# A minibinder against a mycothiol-dependent maleylpyruvate isomerase domain

The binder covered a surface of helices and flanking loops, lined with histidines, aromatic rings and charges of both signs. That surface belongs to the mycothiol-dependent maleylpyruvate isomerase metal-binding domain-containing protein of Ornatilinea apprima.

Target sequence: MGNHRMTARSERFSQLEQSVTHLLEVMDSLPDPLLEVYPGWSAKDVLGHLVGWHESFARNTRDLSLGVQPKPLKGRLQDLNDQFAAESRVLDVPALAARLRAAQTLLGEHILNPRVEIIPYRVGSRSYSPEDHLEIVRQHILHHIGDIQKVVGRQARRAAQN

Starting design, a helical minibinder of 83 residues: SMSLAEYRRTPRYRRHLRRVRAAARRALAAARAGRDRAAARRELIDAVDELEIDAEGKGFDVFDIKKALLEGLGRRAYSLVLR

Predicted complex (target, then binder):
Amino acid sequence: MGNHRMTARSERFSQLEQSVTHLLEVMDSLPDPLLEVYPGWSAKDVLGHLVGWHESFARNTRDLSLGVQPKPLKGRLQDLNDQFAAESRVLDVPALAARLRAAQTLLGEHILNPRVEIIPYRVGSRSYSPEDHLEIVRQHILHHIGDIQKVVGRQARRAAQN
Amino acid sequence: SMSLAEYRRTPRYRRHLRRVRAAARRALAAARAGRDRAAARRELIDAVDELEIDAEGKGFDVFDIKKALLEGLGRRAYSLVLR
Repeated sequence: MGNHRMTARSERFSQLEQSVTHLLEVMDSLPDPLLEVYPGWSAKDVLGHLVGWHESFARNTRDLSLGVQPKPLKGRLQDLNDQFAAESRVLDVPALAARLRAAQTLLGEHILNPRVEIIPYRVGSRSYSPEDHLEIVRQHILHHIGDIQKVVGRQARRAAQN
Repeated sequence: SMSLAEYRRTPRYRRHLRRVRAAARRALAAARAGRDRAAARRELIDAVDELEIDAEGKGFDVFDIKKALLEGLGRRAYSLVLR
């Protein structure tokens, strides 16, 4: 516990966990999770997209922790994003939330293992330290929370004007 | 290594960004007209992918790249392809 890198990793894992909890609270509070946030994507599609990346992060971390060579996702970022959103459409919000929490739990079981030093993101992209990877994923979640809340706010203002 | 701000001022980045902007304009026009949105979006995705490969080769992370593209495209064009 005297390792400053492990202290930072633990702190960033806790911060990521808080952002996951916040996202799911925001999703649970929506009157309609099918509210369009981006062209062609609902808030639920955003959740499904985030679930896909969270599961990939957790799997790669687990594999490294166990001494197994990880199999990072392959493809263009926006194609992978669309694939995750589309695949999630057969599930409801509670099912997607359960998957996100399971991925967060799996990540927590492995992320503090000192063997986990460099985590692949996507084939052809750079890899990241656990500390940076945790922060990038947290910032990504917070960015989408902000976009969802902006759309909810615009909808509320328009409803009030009627 | 080069800062993101320095990279964004390079002729190479500006050339990539011009190509992305041109594709974004075509994608916005197609969306308004109700025409071939998938093909226009695919052209935009391809242009963004080439910029991302260049930026990753310079050591920038995915968040830096998304931020640069948001600033370079504006919110409306950014929201067509980037999430």

All structures and binding effects here were computed, and only experiments could confirm them. Each variant was built from the running best and compared with it.

## The C-terminal end and helix 4

Checked in silico, R75E with L82H looked like a binder upgrade. In helix 5, the binder's R75 had formed a salt bridge with target D147 but sat near the like charge of K150. Glutamate bridged to K150 instead. In the binder's tail, L82 had rested against target Q78, whereas histidine packed on target W41 and hydrogen-bonded to W41, to the P39 backbone and, through its own backbone, to N81.

The binder's R83 also gained contacts with target H49, L77 and Q78, while binder R41, D49 and E56 each lost one. Charge matching and a ring able to hydrogen-bond could both have helped, but their shares were not separated. Both edits were carried forward.

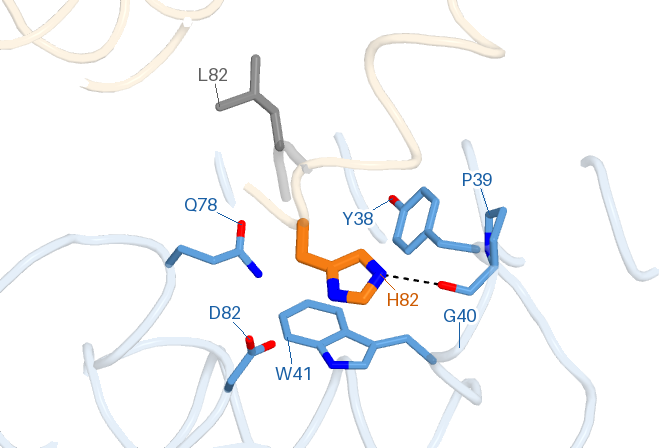
Binder edit L82H near target P39, W41 and Q78, with the old side chain in gray, the new one in orange and target residues in blue. In every panel, a dashed line is a polar contact in that particular model; some don't hold up in repeat predictions, and the text doesn't count them.

Variant F63L behaved as an improved binder in the prediction. In helix 4, phenylalanine and leucine both packed against target I136 and Q139, so the contacts did not explain the gain. A smaller, more flexible hydrophobic side chain may simply have fitted better. L63 joined the running best.

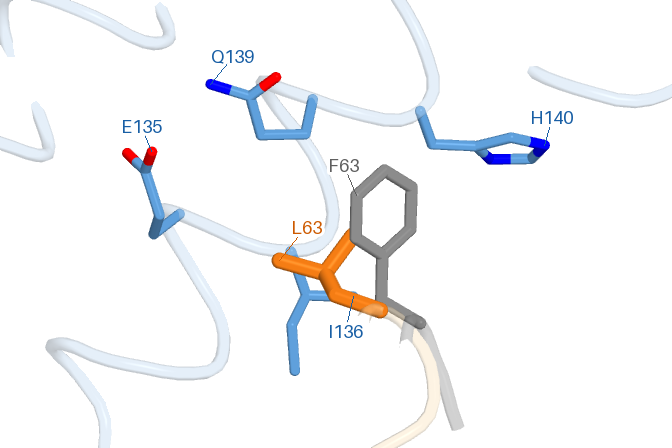
Binder edit F63L beside target I136 and Q139.

## Helices 3 and 5 and the tail

After I45T and D49W, the binder was predicted to bind far more loosely. In helix 3, I45 had packed against target Q78, and D49 formed a salt bridge with target R76 in the running best. The variant could not be placed reliably on the target. Threonine offers less hydrophobic surface and tryptophan replaces a charge with bulk, so either could have been responsible. Neither was kept.

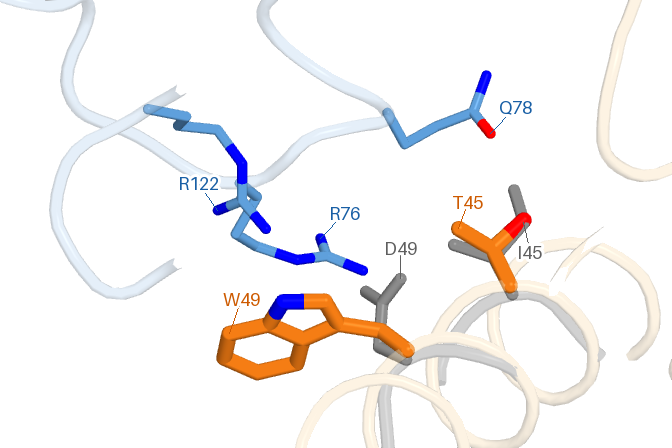
Binder edits D49W and I45T near target R76 and Q78, laid onto the earlier design's pose.

With S79L, predicted recognition of the target deteriorated sharply. The binder's small S79, in helix 5, had sat against the ring of target Y38, and with leucine no dependable binding mode emerged. The spot may have lacked room for a larger side chain, or favored a polar one. Serine stayed.

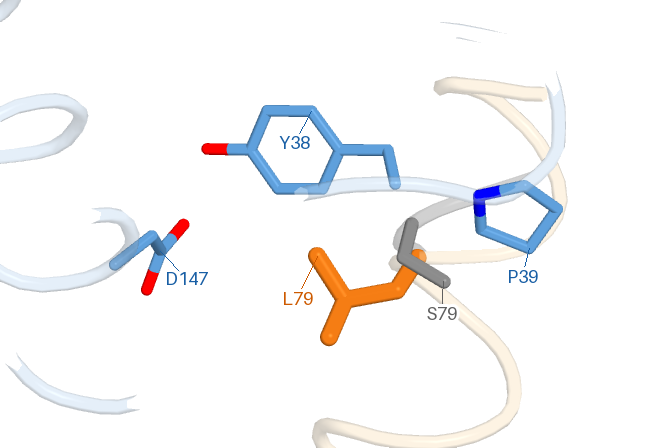
Binder edit S79L near target Y38 and P39, laid onto the earlier design's pose.

E75R with H82L left the binder's modelled hold on the target much looser than that of the running best. Restoring these starting residues removed the acid paired with target K150 and the histidine ring that met target P39 and W41. The variant's position on the target became uncertain. This supported the value of the E75 and H82 pair without showing which mattered more, and both remained.

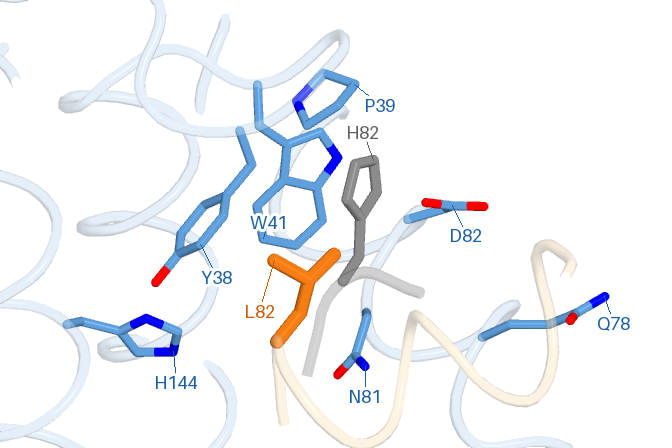
Binder edit H82L near target P39, W41 and N81.

R41K with D49H looked like a major downgrade when checked in silico. The binder's R41, in helix 3, had only grazed target Q78 and D82, while its D49 had paired with target R76. No convincing complex was predicted, and the edits were dropped. Histidine, like the earlier tryptophan, cannot supply a negative charge, which suggested a role for the salt bridge, although position 49 was never changed alone.

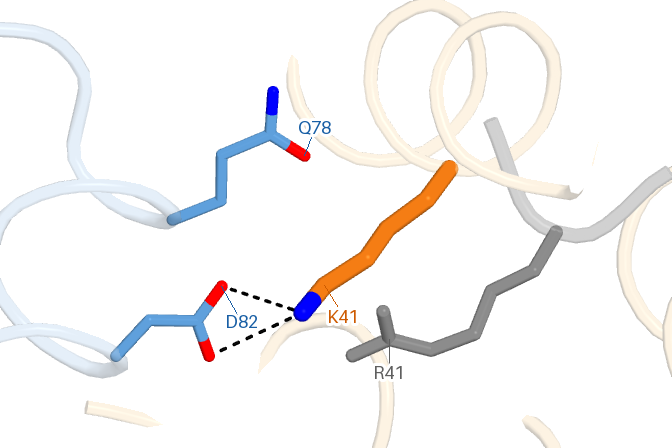
Binder edit R41K near target Q78 and D82.

Variant E56F was predicted to be a badly compromised binder. Further along helix 3, E56 had both hydrogen-bonded to and packed against S125 in a target loop. With phenylalanine, the binder found no well-defined placement. The ring cannot make that hydrogen bond and probably suited this polar edge poorly, so glutamate was retained.

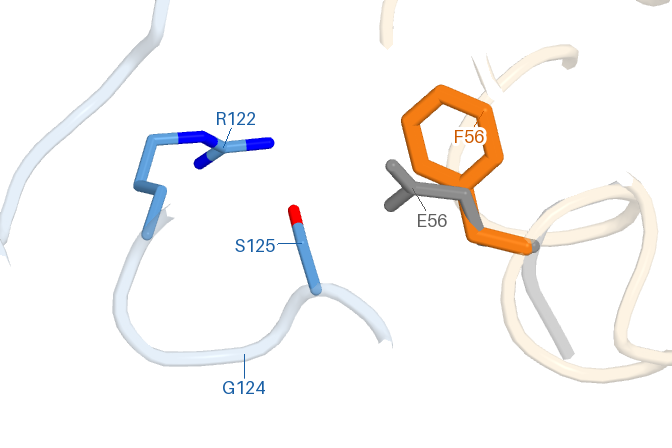
Binder edit E56F near target R122, G124 and S125, laid onto the earlier design's pose.

After D46T and L80A, computed binding was far weaker. The binder's D46, in helix 3, had been another salt-bridge partner of target R76, and its L80, in helix 5, had packed on target P39. Threonine removed the charge and alanine most of the hydrophobic surface. The variant had no trustworthy pose, which could have reflected either loss, and it was set aside.

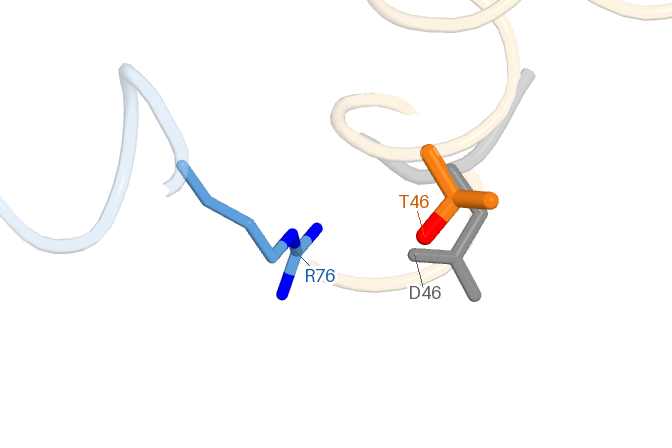
Binder edit D46T near target R76, laid onto the earlier design's pose.

With V62K, Y78Q and H82I together, recognition of the target was expected to deteriorate. In helix 4, K62 kept valine's backbone hydrogen bond to target Y128 and its packing on I136, and added packing on Y121 and Y128. The binder's Y78 had brushed target H143, whereas glutamine made no lasting contact. I82 packed on that same H143, giving up histidine's links to target P39, W41 and N81.

The whole binder shifted. Its R37 bridged to target E36 and packed on P39, and its R41 met target Y38, but binder D49, E56 and D61 lost their contacts with target R76, S125 and Y128, respectively. The new contacts apparently did not make up for the old ones, and none of the edits was kept.

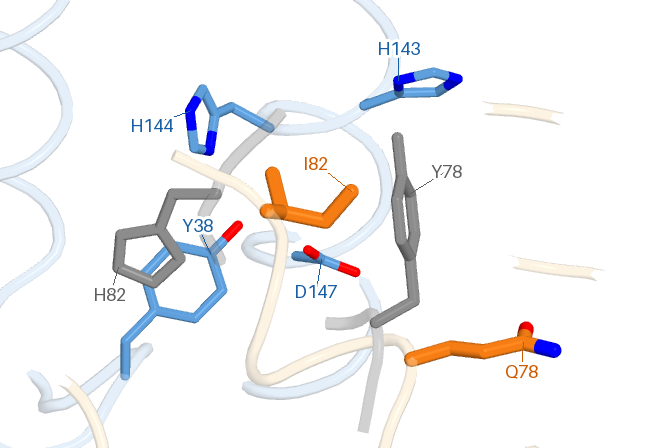
Binder edits H82I and Y78Q near target Y38, H143 and H144, with the old binder laid onto the new pose.

R83E left the predicted hold on the target far looser. The binder's terminal R83 had packed on target L77, hydrogen-bonded to Q78 and made backbone hydrogen bonds with H49 and H140. Glutamate gave no reliable binding mode. Although it has the same backbone, it is shorter and oppositely charged, so arginine's side chain may have helped seat the tail. R83 stayed.

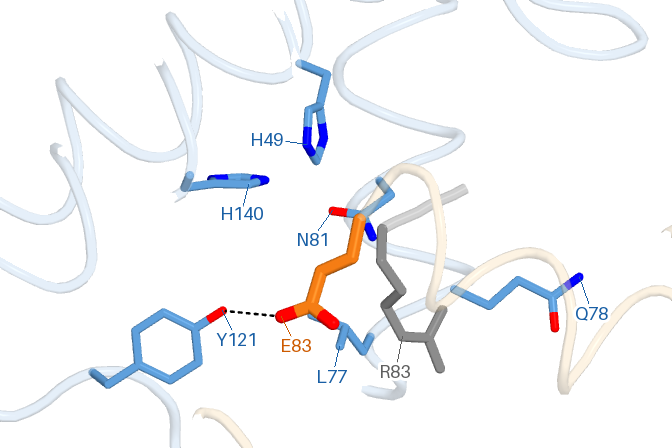
Binder edit R83E among target H49, L77, Q78 and H140.

## Helix 4, the tail and the rim

In silico, K66E, L70D and V81A together looked like a steep downgrade. The binder's K66 and L70, in helix 4, had only skimmed target H140 and H143, and its V81, in helix 5, had lightly touched target Q78. Such faint contacts did not explain why the variant could not be placed with confidence. The added negative charge or lost hydrophobic bulk may have unsettled the binder's own helices. The edits were discarded.

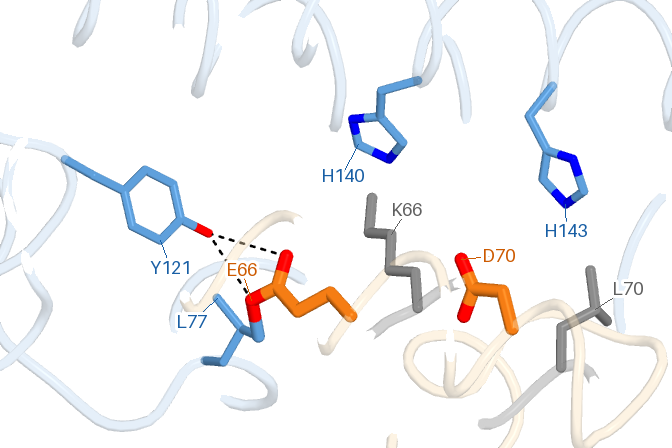
Binder edits K66E and L70D near target H140 and H143.

Variant K66E, L70N and R83N was modelled as a severely compromised binder. It altered the same light contacts with target H140 and H143, and replaced the arginine lying against target L77 and Q78 with a short, neutral residue. The binding mode was again unresolved. Losing R83 was a plausible cause, given the R83E result, but the helix 4 edits could also have contributed. The running best was unchanged.

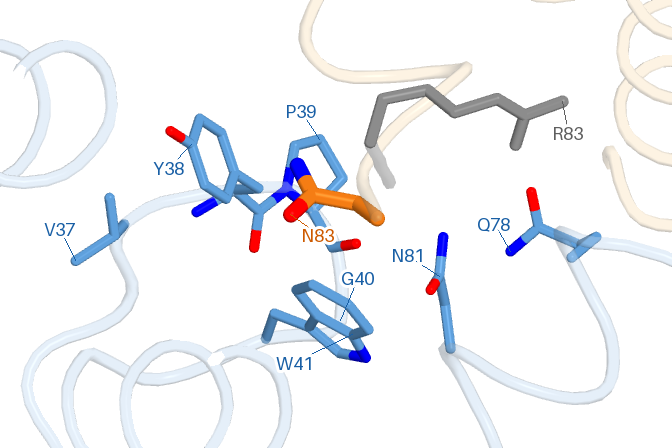
Binder edit R83N near target Y38, W41 and Q78, laid onto the earlier design's pose.

After A31E, A33R and D61S, the binder was predicted to bind tighter. Neither alanine in helix 2 had steadily touched the target. E31 just reached target P39, and R33 stayed clear. In the loop before helix 4, D61 had packed on target Y128, while serine only brushed R126 and Y128. The binder's R83 also lost its hydrogen bond to target Q78. These contacts offered no clear reason for the gain, and all three edits were carried forward together.

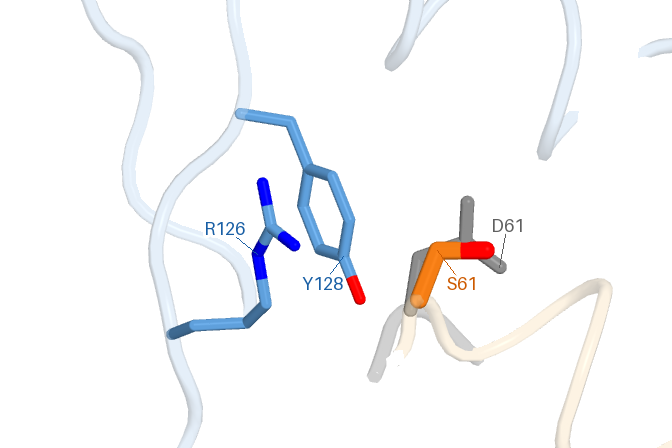
Binder edit D61S beside target R126 and Y128.

With R41K, F60Y and L70A, predicted recognition fell off steeply. In this running best, the binder's R41 hydrogen-bonded to target Q78, whereas lysine merely grazed P39. The binder's loop residue F60 had lightly touched target R126, and tyrosine brushed Y128 as well. A70 lost leucine's faint contact with target H143, while binder V62 gained packing on Y128. The lost hydrogen bond or the trimmed leucine may have mattered, but neither was isolated. The variant was not kept.

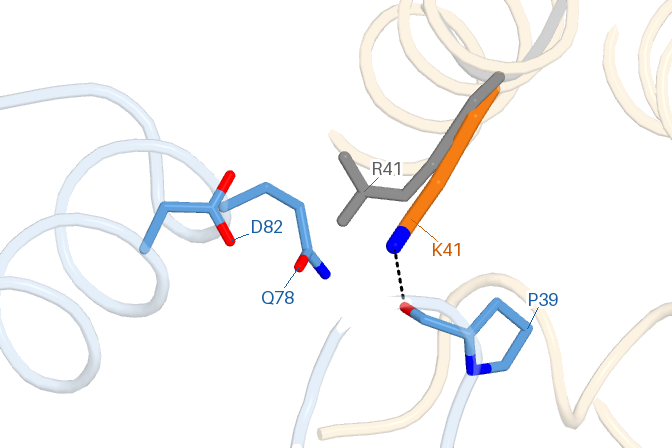
Binder edit R41K near target P39, Q78 and D82.

L63F left the computed hold on the target looser than in the running best. Phenylalanine packed on target I136 and Q139 just as leucine had, so the contacts again gave no explanation. The same preference had now appeared in both directions and in different backgrounds, and leucine stayed.

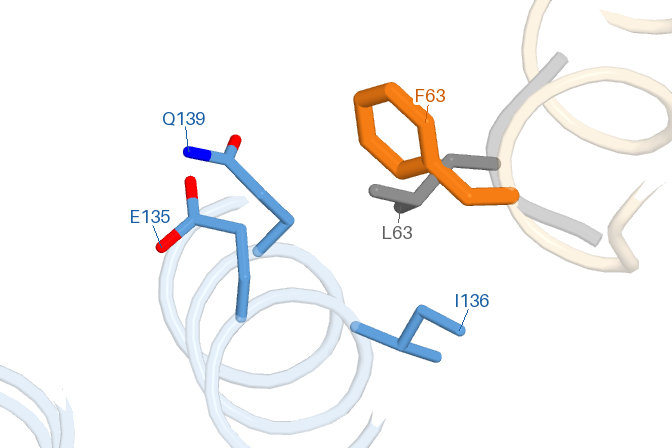
Binder edit L63F beside target E135, I136 and Q139.

## What the target wants

The best design carried A31E, A33R, D61S, F63L, R75E and L82H. It was predicted to bind far better than the start, with a confidently modelled interface.

Final design: SMSLAEYRRTPRYRRHLRRVRAAARRALAAERRGRDRAAARRELIDAVDELEIDAEGKGFSVLDIKKALLEGLGERAYSLVHR

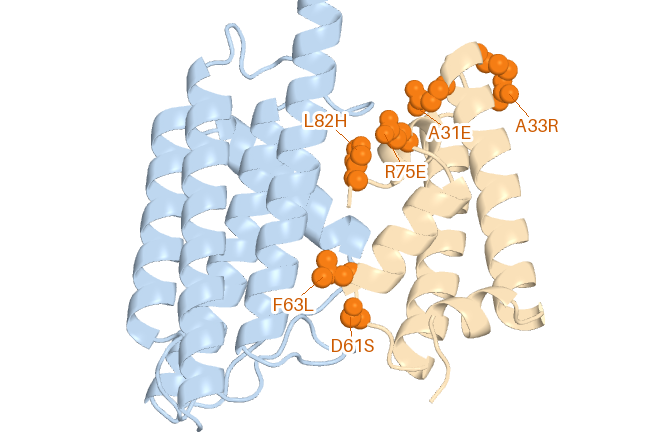
The final complex, with the target in pale blue, the binder in pale orange and side chains that differ from the start as orange spheres.

Edits made alone gave the firmest guidance. The predictions favored leucine over phenylalanine at binder position 63, against target I136 and Q139. They also favored a hydrogen-bonding glutamate at 56 for target S125, a small serine at 79 against target Y38, and arginine at 83 beside target L77.

Combined edits supported, less directly, acids at binder positions 46 and 49 for target R76 and at 75 for target K150, along with histidine at 82 for target P39 and W41. Binder R41 and I45 met target Q78, and binder L80 covered target P39. Backbone hydrogen bonds tied binder G59 and V62 to target R126 and Y128.

The predictions argued against bulky hydrophobic residues at binder positions 56 and 79, an acid at 83, and removal of the acids facing target R76. They also suggested caution with binder K66 and L70, since every variant that altered either fared much worse, although neither was changed alone.